# Fitting a nanobody to a charged and greasy surface

How does a binder cover exposed hydrophobic side chains when acids and bases lie all around them? Burying greasy surface tends to pay, while burying a charge without a partner tends to cost. A nanobody faces that problem on this target, a TNase-like domain-containing protein from Cytophagia. All structures and binding effects described here come from a prediction model, not from laboratory tests.

Target sequence: MKSTLICLLILCSIPLSAEELHGVITRVVDGNTVILATPDYEDLTILLKGIDSPESGQRFSDESRRLLENLLLGKRVSVQIHGKDRHGNRLAIFQVNGVDPRRELVKHGLAWTLEEDPELEAVREEARAQGKGIWEEADPTPPWIYRRQQAMLQVKSS

Starting nanobody: QVQLQESGGGLVQPGGSLRLSCAASGSISSIILMGWYRQAPGKQREQVATILGGRYTNYADSVKGRFTISRDNAKNTVYLQMNSLKPEDTAVYYCNAAVVYGRKFTEWSWGQGTQVTVSS

A model of the two together, with the target as the first chain:
Amino acid sequence: MKSTLICLLILCSIPLSAEELHGVITRVVDGNTVILATPDYEDLTILLKGIDSPESGQRFSDESRRLLENLLLGKRVSVQIHGKDRHGNRLAIFQVNGVDPRRELVKHGLAWTLEEDPELEAVREEARAQGKGIWEEADPTPPWIYRRQQAMLQVKSS
Amino acid sequence: QVQLQESGGGLVQPGGSLRLSCAASGSISSIILMGWYRQAPGKQREQVATILGGRYTNYADSVKGRFTISRDNAKNTVYLQMNSLKPEDTAVYYCNAAVVYGRKFTEWSWGQGTQVTVSS
């Protein structure tokens, strides 16, 4: 009788990470965005959760995209969905051959960390100390600031 | 979804200090960019300072070394400590929040503004 109650508590915690998609990465759009094809969906937009890569027009935008292409293009993956952005695009965490592409981007100074993930934060701090990629500059402009600056210029021209 | 309430504005002599507060009615997460903007009479609104995740701060060149942005997650509050104030800092100061994810700004929230006046 007491073991039955414990089993029910364990079952309630499992549905919190229920959505998992299996498919092939068919395109890398940028250093944050890939396209996943599954048996049920041809063109799912997947965002890498918890990072932000340089925008088009910023330094290292192409390098970020190319690193992801080298790691992911054509690879079969199993992605865990951890939410959606404002536009309904799925936010995901996954690995390919034991490698988290987010970690590789951050390690090379090709993405910013957004969330307090101790492992990714340690990798970012090392990349910054070594002057990798983005960190070649002492005060690089983050992509979220760059996007805001561009949005303000568009309001002016309207 | 986040509602913002500014406070802390007022009149101050040149060289003085003020601390602006922005209380948020929702949870401040690491993906929400909080910031202060200002608009002086006859000028366009400009970015003053932003904070993301308690560690990514960005300042306008005109305020670097004088202003400090910080956030207290327990109080859902973002602060702007303004030191060595100058007459050119006179403006209405607005608190702002935006979600970082996505290719465009999403979810804009603005406070109603608080007046800061630095007069000799």

Residues are numbered sequentially along each chain, not by an antibody scheme. Substitutions are always in the nanobody, mostly in its binding loops, CDR1 to CDR3. Each mutant is compared with the parent sequence, meaning the best design so far.

## 1. What does N to R at position 58 do?

Result: The mutant is predicted to bind far worse. In CDR2, N58 rests against the target's I145. With the longer, charged arginine, the model finds no reliable binding arrangement, so the cause is unclear.

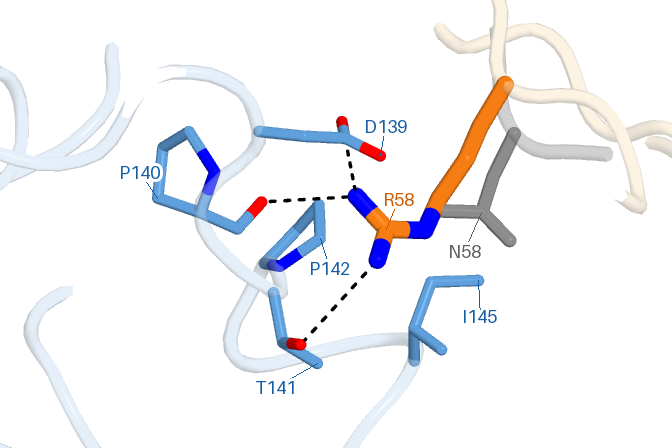
N to R at position 58 near target D139, P142 and I145, with the old side chain gray, the new one orange and target residues blue. Only one of the repeated predictions is pictured each time, with dashes for its possible hydrogen bonds; the discussion ignores those that don't recur across predictions.

## 2. What about V to N at position 100, R to N at 103 and E to M at 107?

Result: These CDR3 substitutions rank much worse. Originally, V100 grazes target L114 and W144, R103 forms a salt bridge with target D30, and E107 has no stable partner. The mutant cannot be placed with confidence, and no single substitution can be blamed.

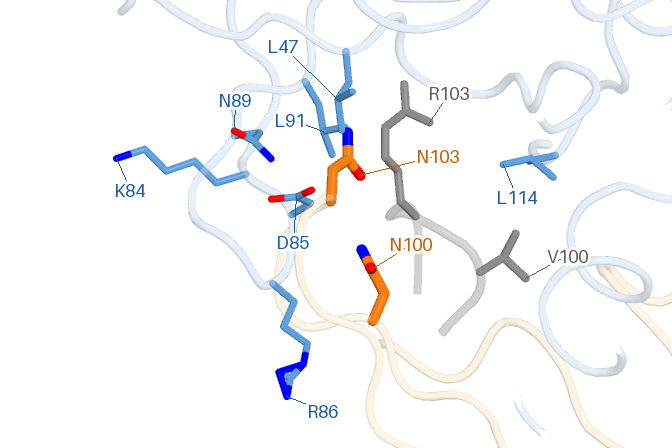
V to N at position 100 and R to N at 103, overlaid on the parent's pose near target D85, R86 and L114.

## 3. How do G to P at position 53, F to I at 105 and T to S at 106 fare?

Result: Predicted affinity decreases sharply. G53 in CDR2 brushes target E116, while F105 and T106 in CDR3 lean on target R148 and R86. Stiffening one loop and trimming the other might disturb the fit, but the mutant's position is too uncertain to tell.

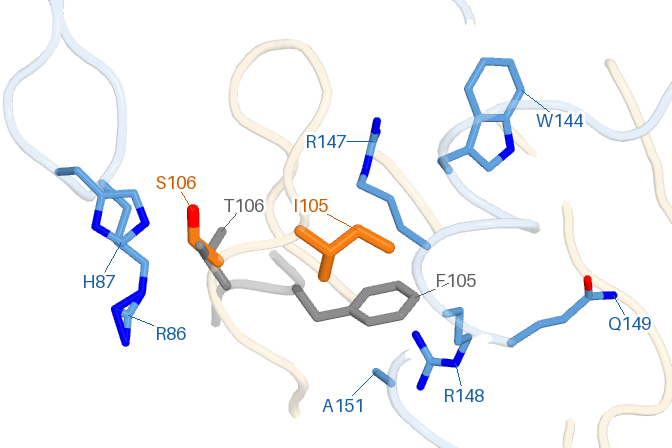
F to I at position 105 and T to S at 106, overlaid on the parent's pose near target R86 and R148.

## 4. What follows from V to D at position 99 and V to I at 100?

Result: The pair is predicted to boost binding and is carried forward. In CDR3, V99 had no lasting contact, whereas D99 forms a salt bridge with target R86. The larger I100 packs against target W144, which valine only grazed. Either the charge pairing or the added hydrophobic contact could be responsible.

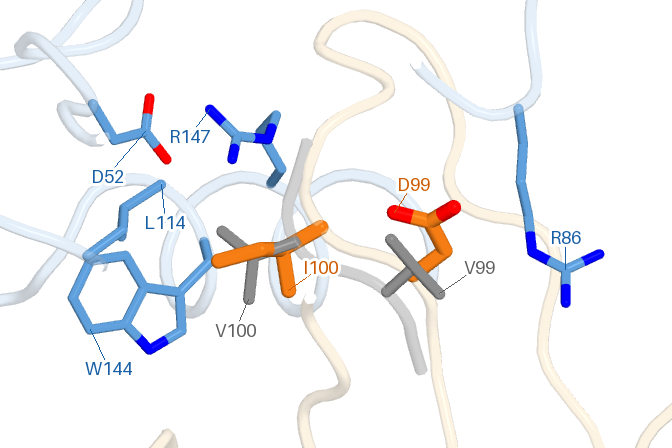
V to D at position 99 and V to I at 100, with target R86, L114 and W144.

## 5. What happens with S to I at position 29, Y to E at 56 and N to I at 96?

Result: The mutant comes out behind in the prediction. Position 29 in CDR1 stays off the target. In CDR2, Y56 packs against target W112, T113, R124 and W144 and hydrogen-bonds to T113 and R124. Glutamate keeps W112 and forms salt bridges with R124 and R128, but gives up T113 and W144.

In CDR3, I96 cannot make N96's hydrogen bond to target R148, and framework Y37 loses its bond there too. The new charge pairs apparently do not repay these combined losses.

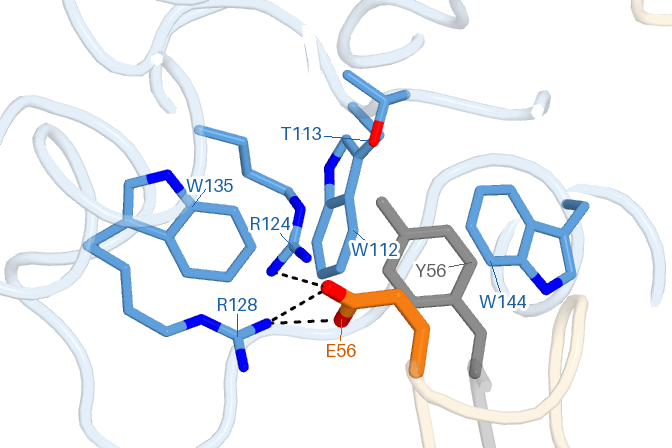
Y to E at position 56, with target W112, R124, R128 and W144.

## 6. Does L to I at position 33 matter?

Result: Predicted affinity increases, and this mutant becomes the parent sequence. In CDR1, leucine touches target W144, while isoleucine, which branches closer to the backbone, also reaches R148. CDR3 shifts as well: F105 gains target M152 and V155, and W108 gains M152, although R103 loses D30. Better packing along this helix plausibly explains the gain.

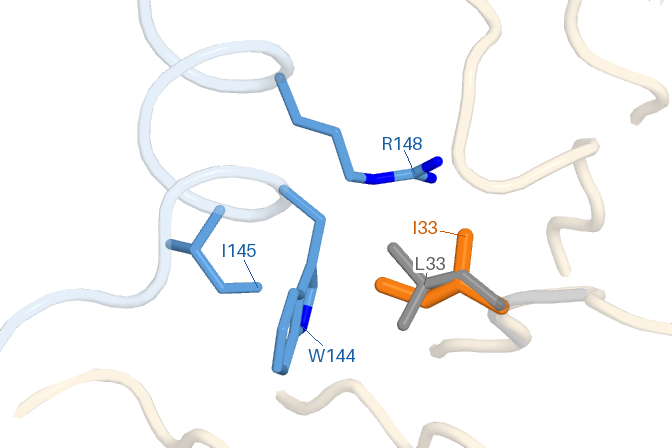
L to I at position 33, with target W144, I145 and R148.

## 7. What does L to F at position 52 bring?

Result: It is predicted to diminish binding. The CDR2 ring keeps leucine's contact with target W144 and adds L114, while framework Q44 loses target K156. These contacts do not clearly explain the decline.

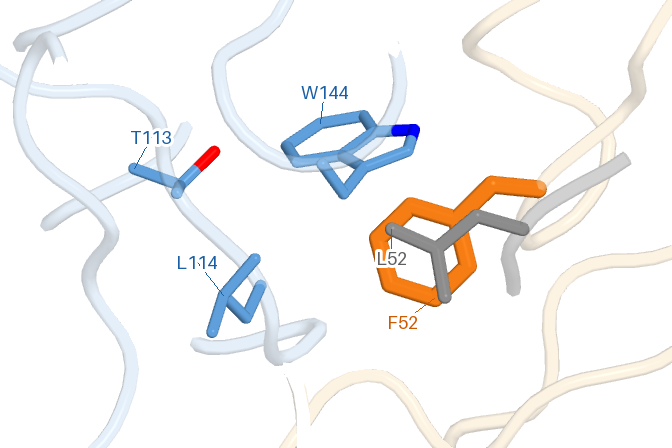
L to F at position 52, with target T113, L114 and W144.

## 8. How do R to I at position 55 and N to R at 58 combine?

Result: This CDR2 mutant ranks worse. R55 had a salt bridge with target E121 and a hydrogen bond to the T113 backbone, whereas isoleucine merely skims R124. R58 keeps target I145 and adds a salt bridge with D139, a bond to the P140 backbone and packing on P142. The losses at 55 may outweigh these additions, though the effects are not separated.

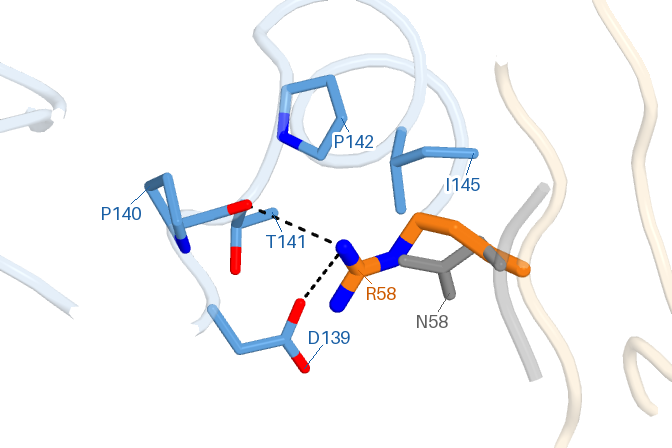
N to R at position 58, with target D139, P140, P142 and I145.

## 9. What comes of F to W at position 105?

Result: Predicted binding is about the same, and the parent sequence stays. F105 in CDR3 covers target M152 and V155, while tryptophan retains only V155. The larger ring seems tolerated but offers no evident advantage.

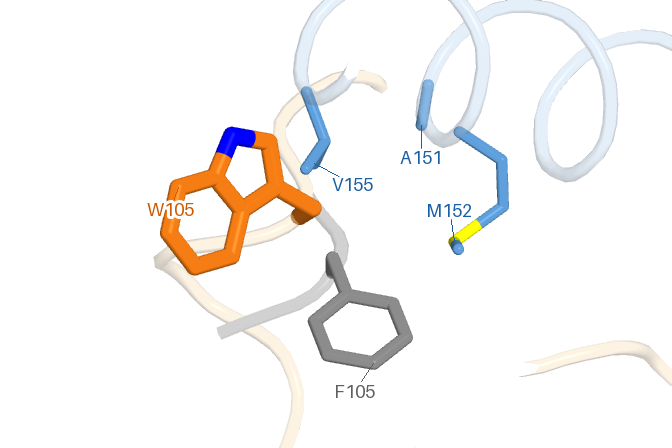
F to W at position 105, with target A151, M152 and V155.

## 10. What about I to L at position 33, R to G at 103 and W to P at 108?

Result: The mutant falls far behind in the prediction. Leucine in CDR1 gives up target R148. In CDR3, glycine removes R103's packing on target R147 and its salt bridge, by now with E55. W108 covered target R148, A151 and M152, but proline hardly reaches R148, and F105 loses its helix contacts too. Such widespread loss of packing probably overwhelms a new salt bridge from K104 to target D30.

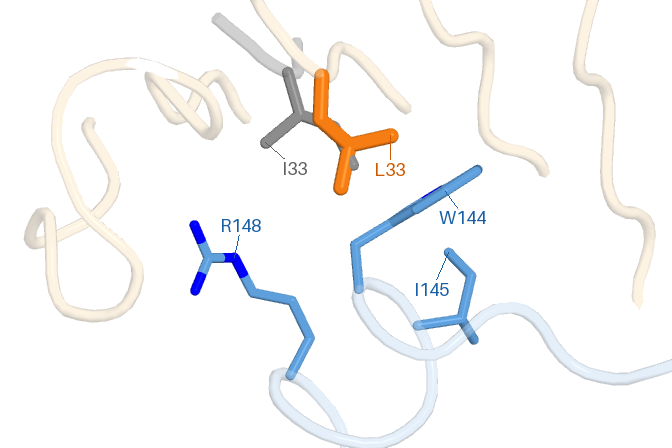
I to L at position 33, with target W144, I145 and R148.

## 11. How do L to F at position 52, A to T at 98 and G to S at 102 fare?

Result: The trio is predicted to bind better and becomes the parent sequence. F52 again spans target L114 and W144. In CDR3, T98 grazes target R148 as alanine did, and S102 lightly touches R147, where glycine had no stable contact. Meanwhile, G54, R55 and Y56 in CDR2 all engage target E115.

Because F52 alone ranked worse, the gain seems to need one or both CDR3 substitutions, perhaps through their effect on loop shape.

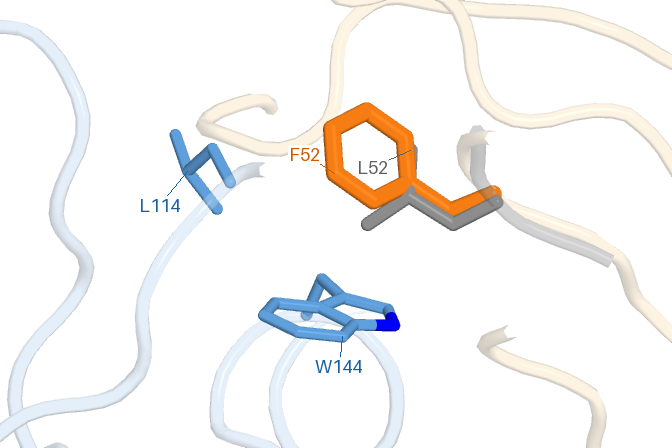
L to F at position 52, with target L114 and W144.

## 12. What does S to E at position 102 do?

Result: Predicted affinity decreases steeply. Where serine brushed target R147, this CDR3 glutamate brushes R86, H87 and R147 without forming a salt bridge. N96 loses its hydrogen bond to target R148, and D99 loses its bond to the R86 backbone. The longer, charged side chain may unsettle the loop without finding a partner.

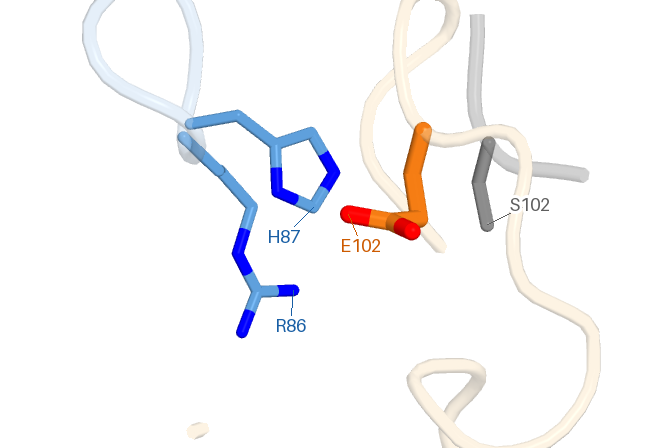
S to E at position 102, with target R86 and H87.

## 13. What happens with G to Q at position 54, R to I at 55 and W to D at 108?

Result: The mutant ranks worse. In CDR2, Q54 keeps glycine's backbone bond to target E115. I55 also bonds there through its backbone, but cannot replace arginine's salt bridges with E115, E121 and E125. In CDR3, D108 trades tryptophan's broad packing for a salt bridge with target R148. Either loss could contribute.

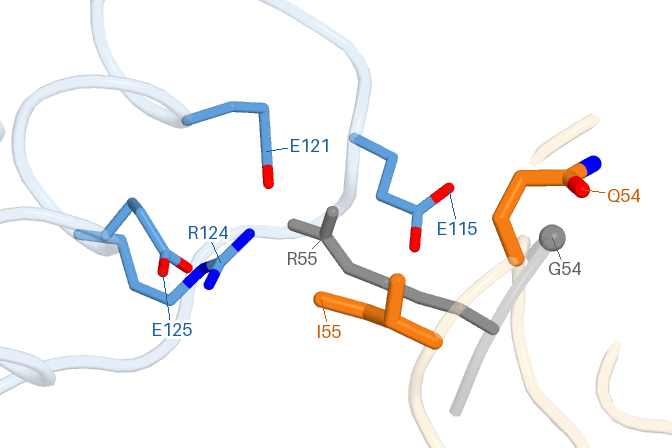
G to Q at position 54 and R to I at 55, with target E115, E121, R124 and E125.

## 14. What does W to D at position 108 do alone?

Result: It is predicted to diminish binding greatly. Aspartate again pairs with target R148 but abandons A151 and M152, and the nanobody's I33 loses R148. One salt bridge appears a poor replacement for a broad hydrophobic ring. Why the previous mutant suffers less is not clear from the contacts.

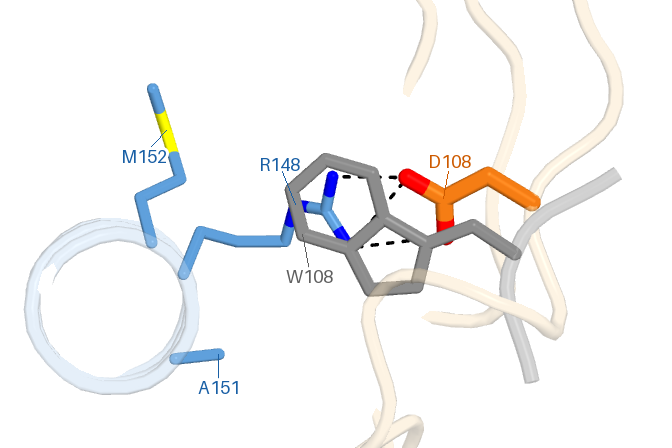
W to D at position 108, with target R148, A151 and M152.

## 15. How does N to R at position 58 fare in this parent sequence?

Result: The ranking is essentially unchanged, so N58 stays. Arginine keeps target I145 and again reaches D139, P140 and P142, but its CDR2 neighbours lose contacts with target E115, possibly cancelling the gain. The same substitution ranked far worse in the starting nanobody, so its effect appears to depend on the surrounding sequence.

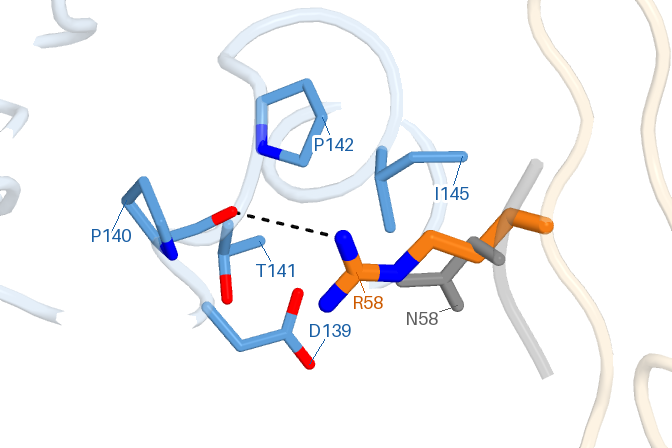
N to R at position 58, with target D139, P140, P142 and I145.

## 16. What follows from D to P at position 99?

Result: The mutant is predicted to bind much worse. Proline still packs on target R86 and makes a backbone bond to R148, but loses D99's hydrogen bond to the R86 backbone. Its rigid ring may also reshape CDR3. CDR2 contacts with target E115 disappear too, though the previous mutant lost those without a net penalty.

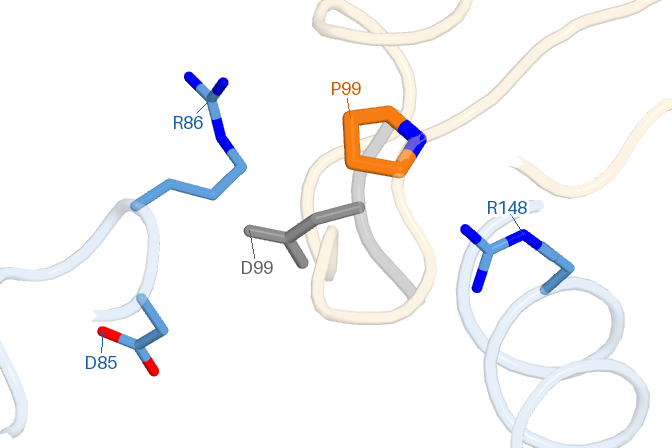
D to P at position 99, with target D85, R86 and R148.

## What this target wants from a binder

The best design overall is mutant 11, which carries I33, F52, T98, D99, I100 and S102. It ranks far better than the starting nanobody, and its interface is predicted with confidence.

Final nanobody: QVQLQESGGGLVQPGGSLRLSCAASGSISSIIIMGWYRQAPGKQREQVATIFGGRYTNYADSVKGRFTISRDNAKNTVYLQMNSLKPEDTAVYYCNATDIYSRKFTEWSWGQGTQVTVSS

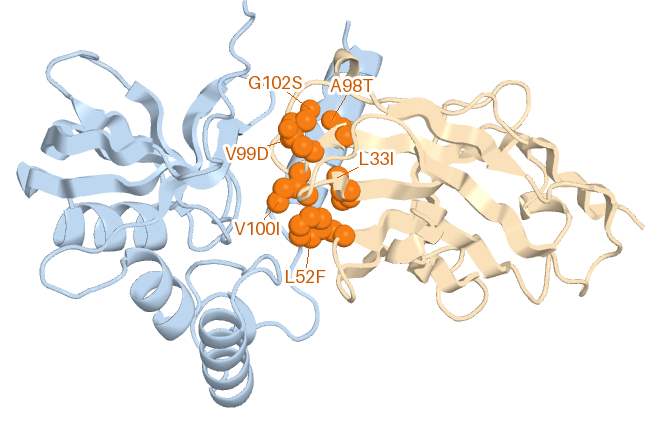
The final complex, with the target pale blue, the nanobody pale orange and side chains that differ from the start as orange spheres.

The predictions favor hydrophobic cover for the target's helix from W144 to V155. The nanobody's I33, F52, Y56 and I100 surround W144, with F52 favored only alongside the substitutions at 98 and 102. Further along, an aromatic ring at 105 meets V155, and W108 covers R148, A151 and M152.

Around this core, the favored designs keep well-matched polar groups. R55 faces target E115, E121 and E125, Y56 bonds to T113 and R124, N96 bonds to R148, and D99 meets R86. Several of these were changed only in groups, so their individual worth is uncertain.

The predictions argue against proline at 99, glutamate at 102 and trading an aromatic ring for a salt bridge, most clearly at 108. They also favor judging each substitution in its current sequence, since added contacts alone do not guarantee a better ranking.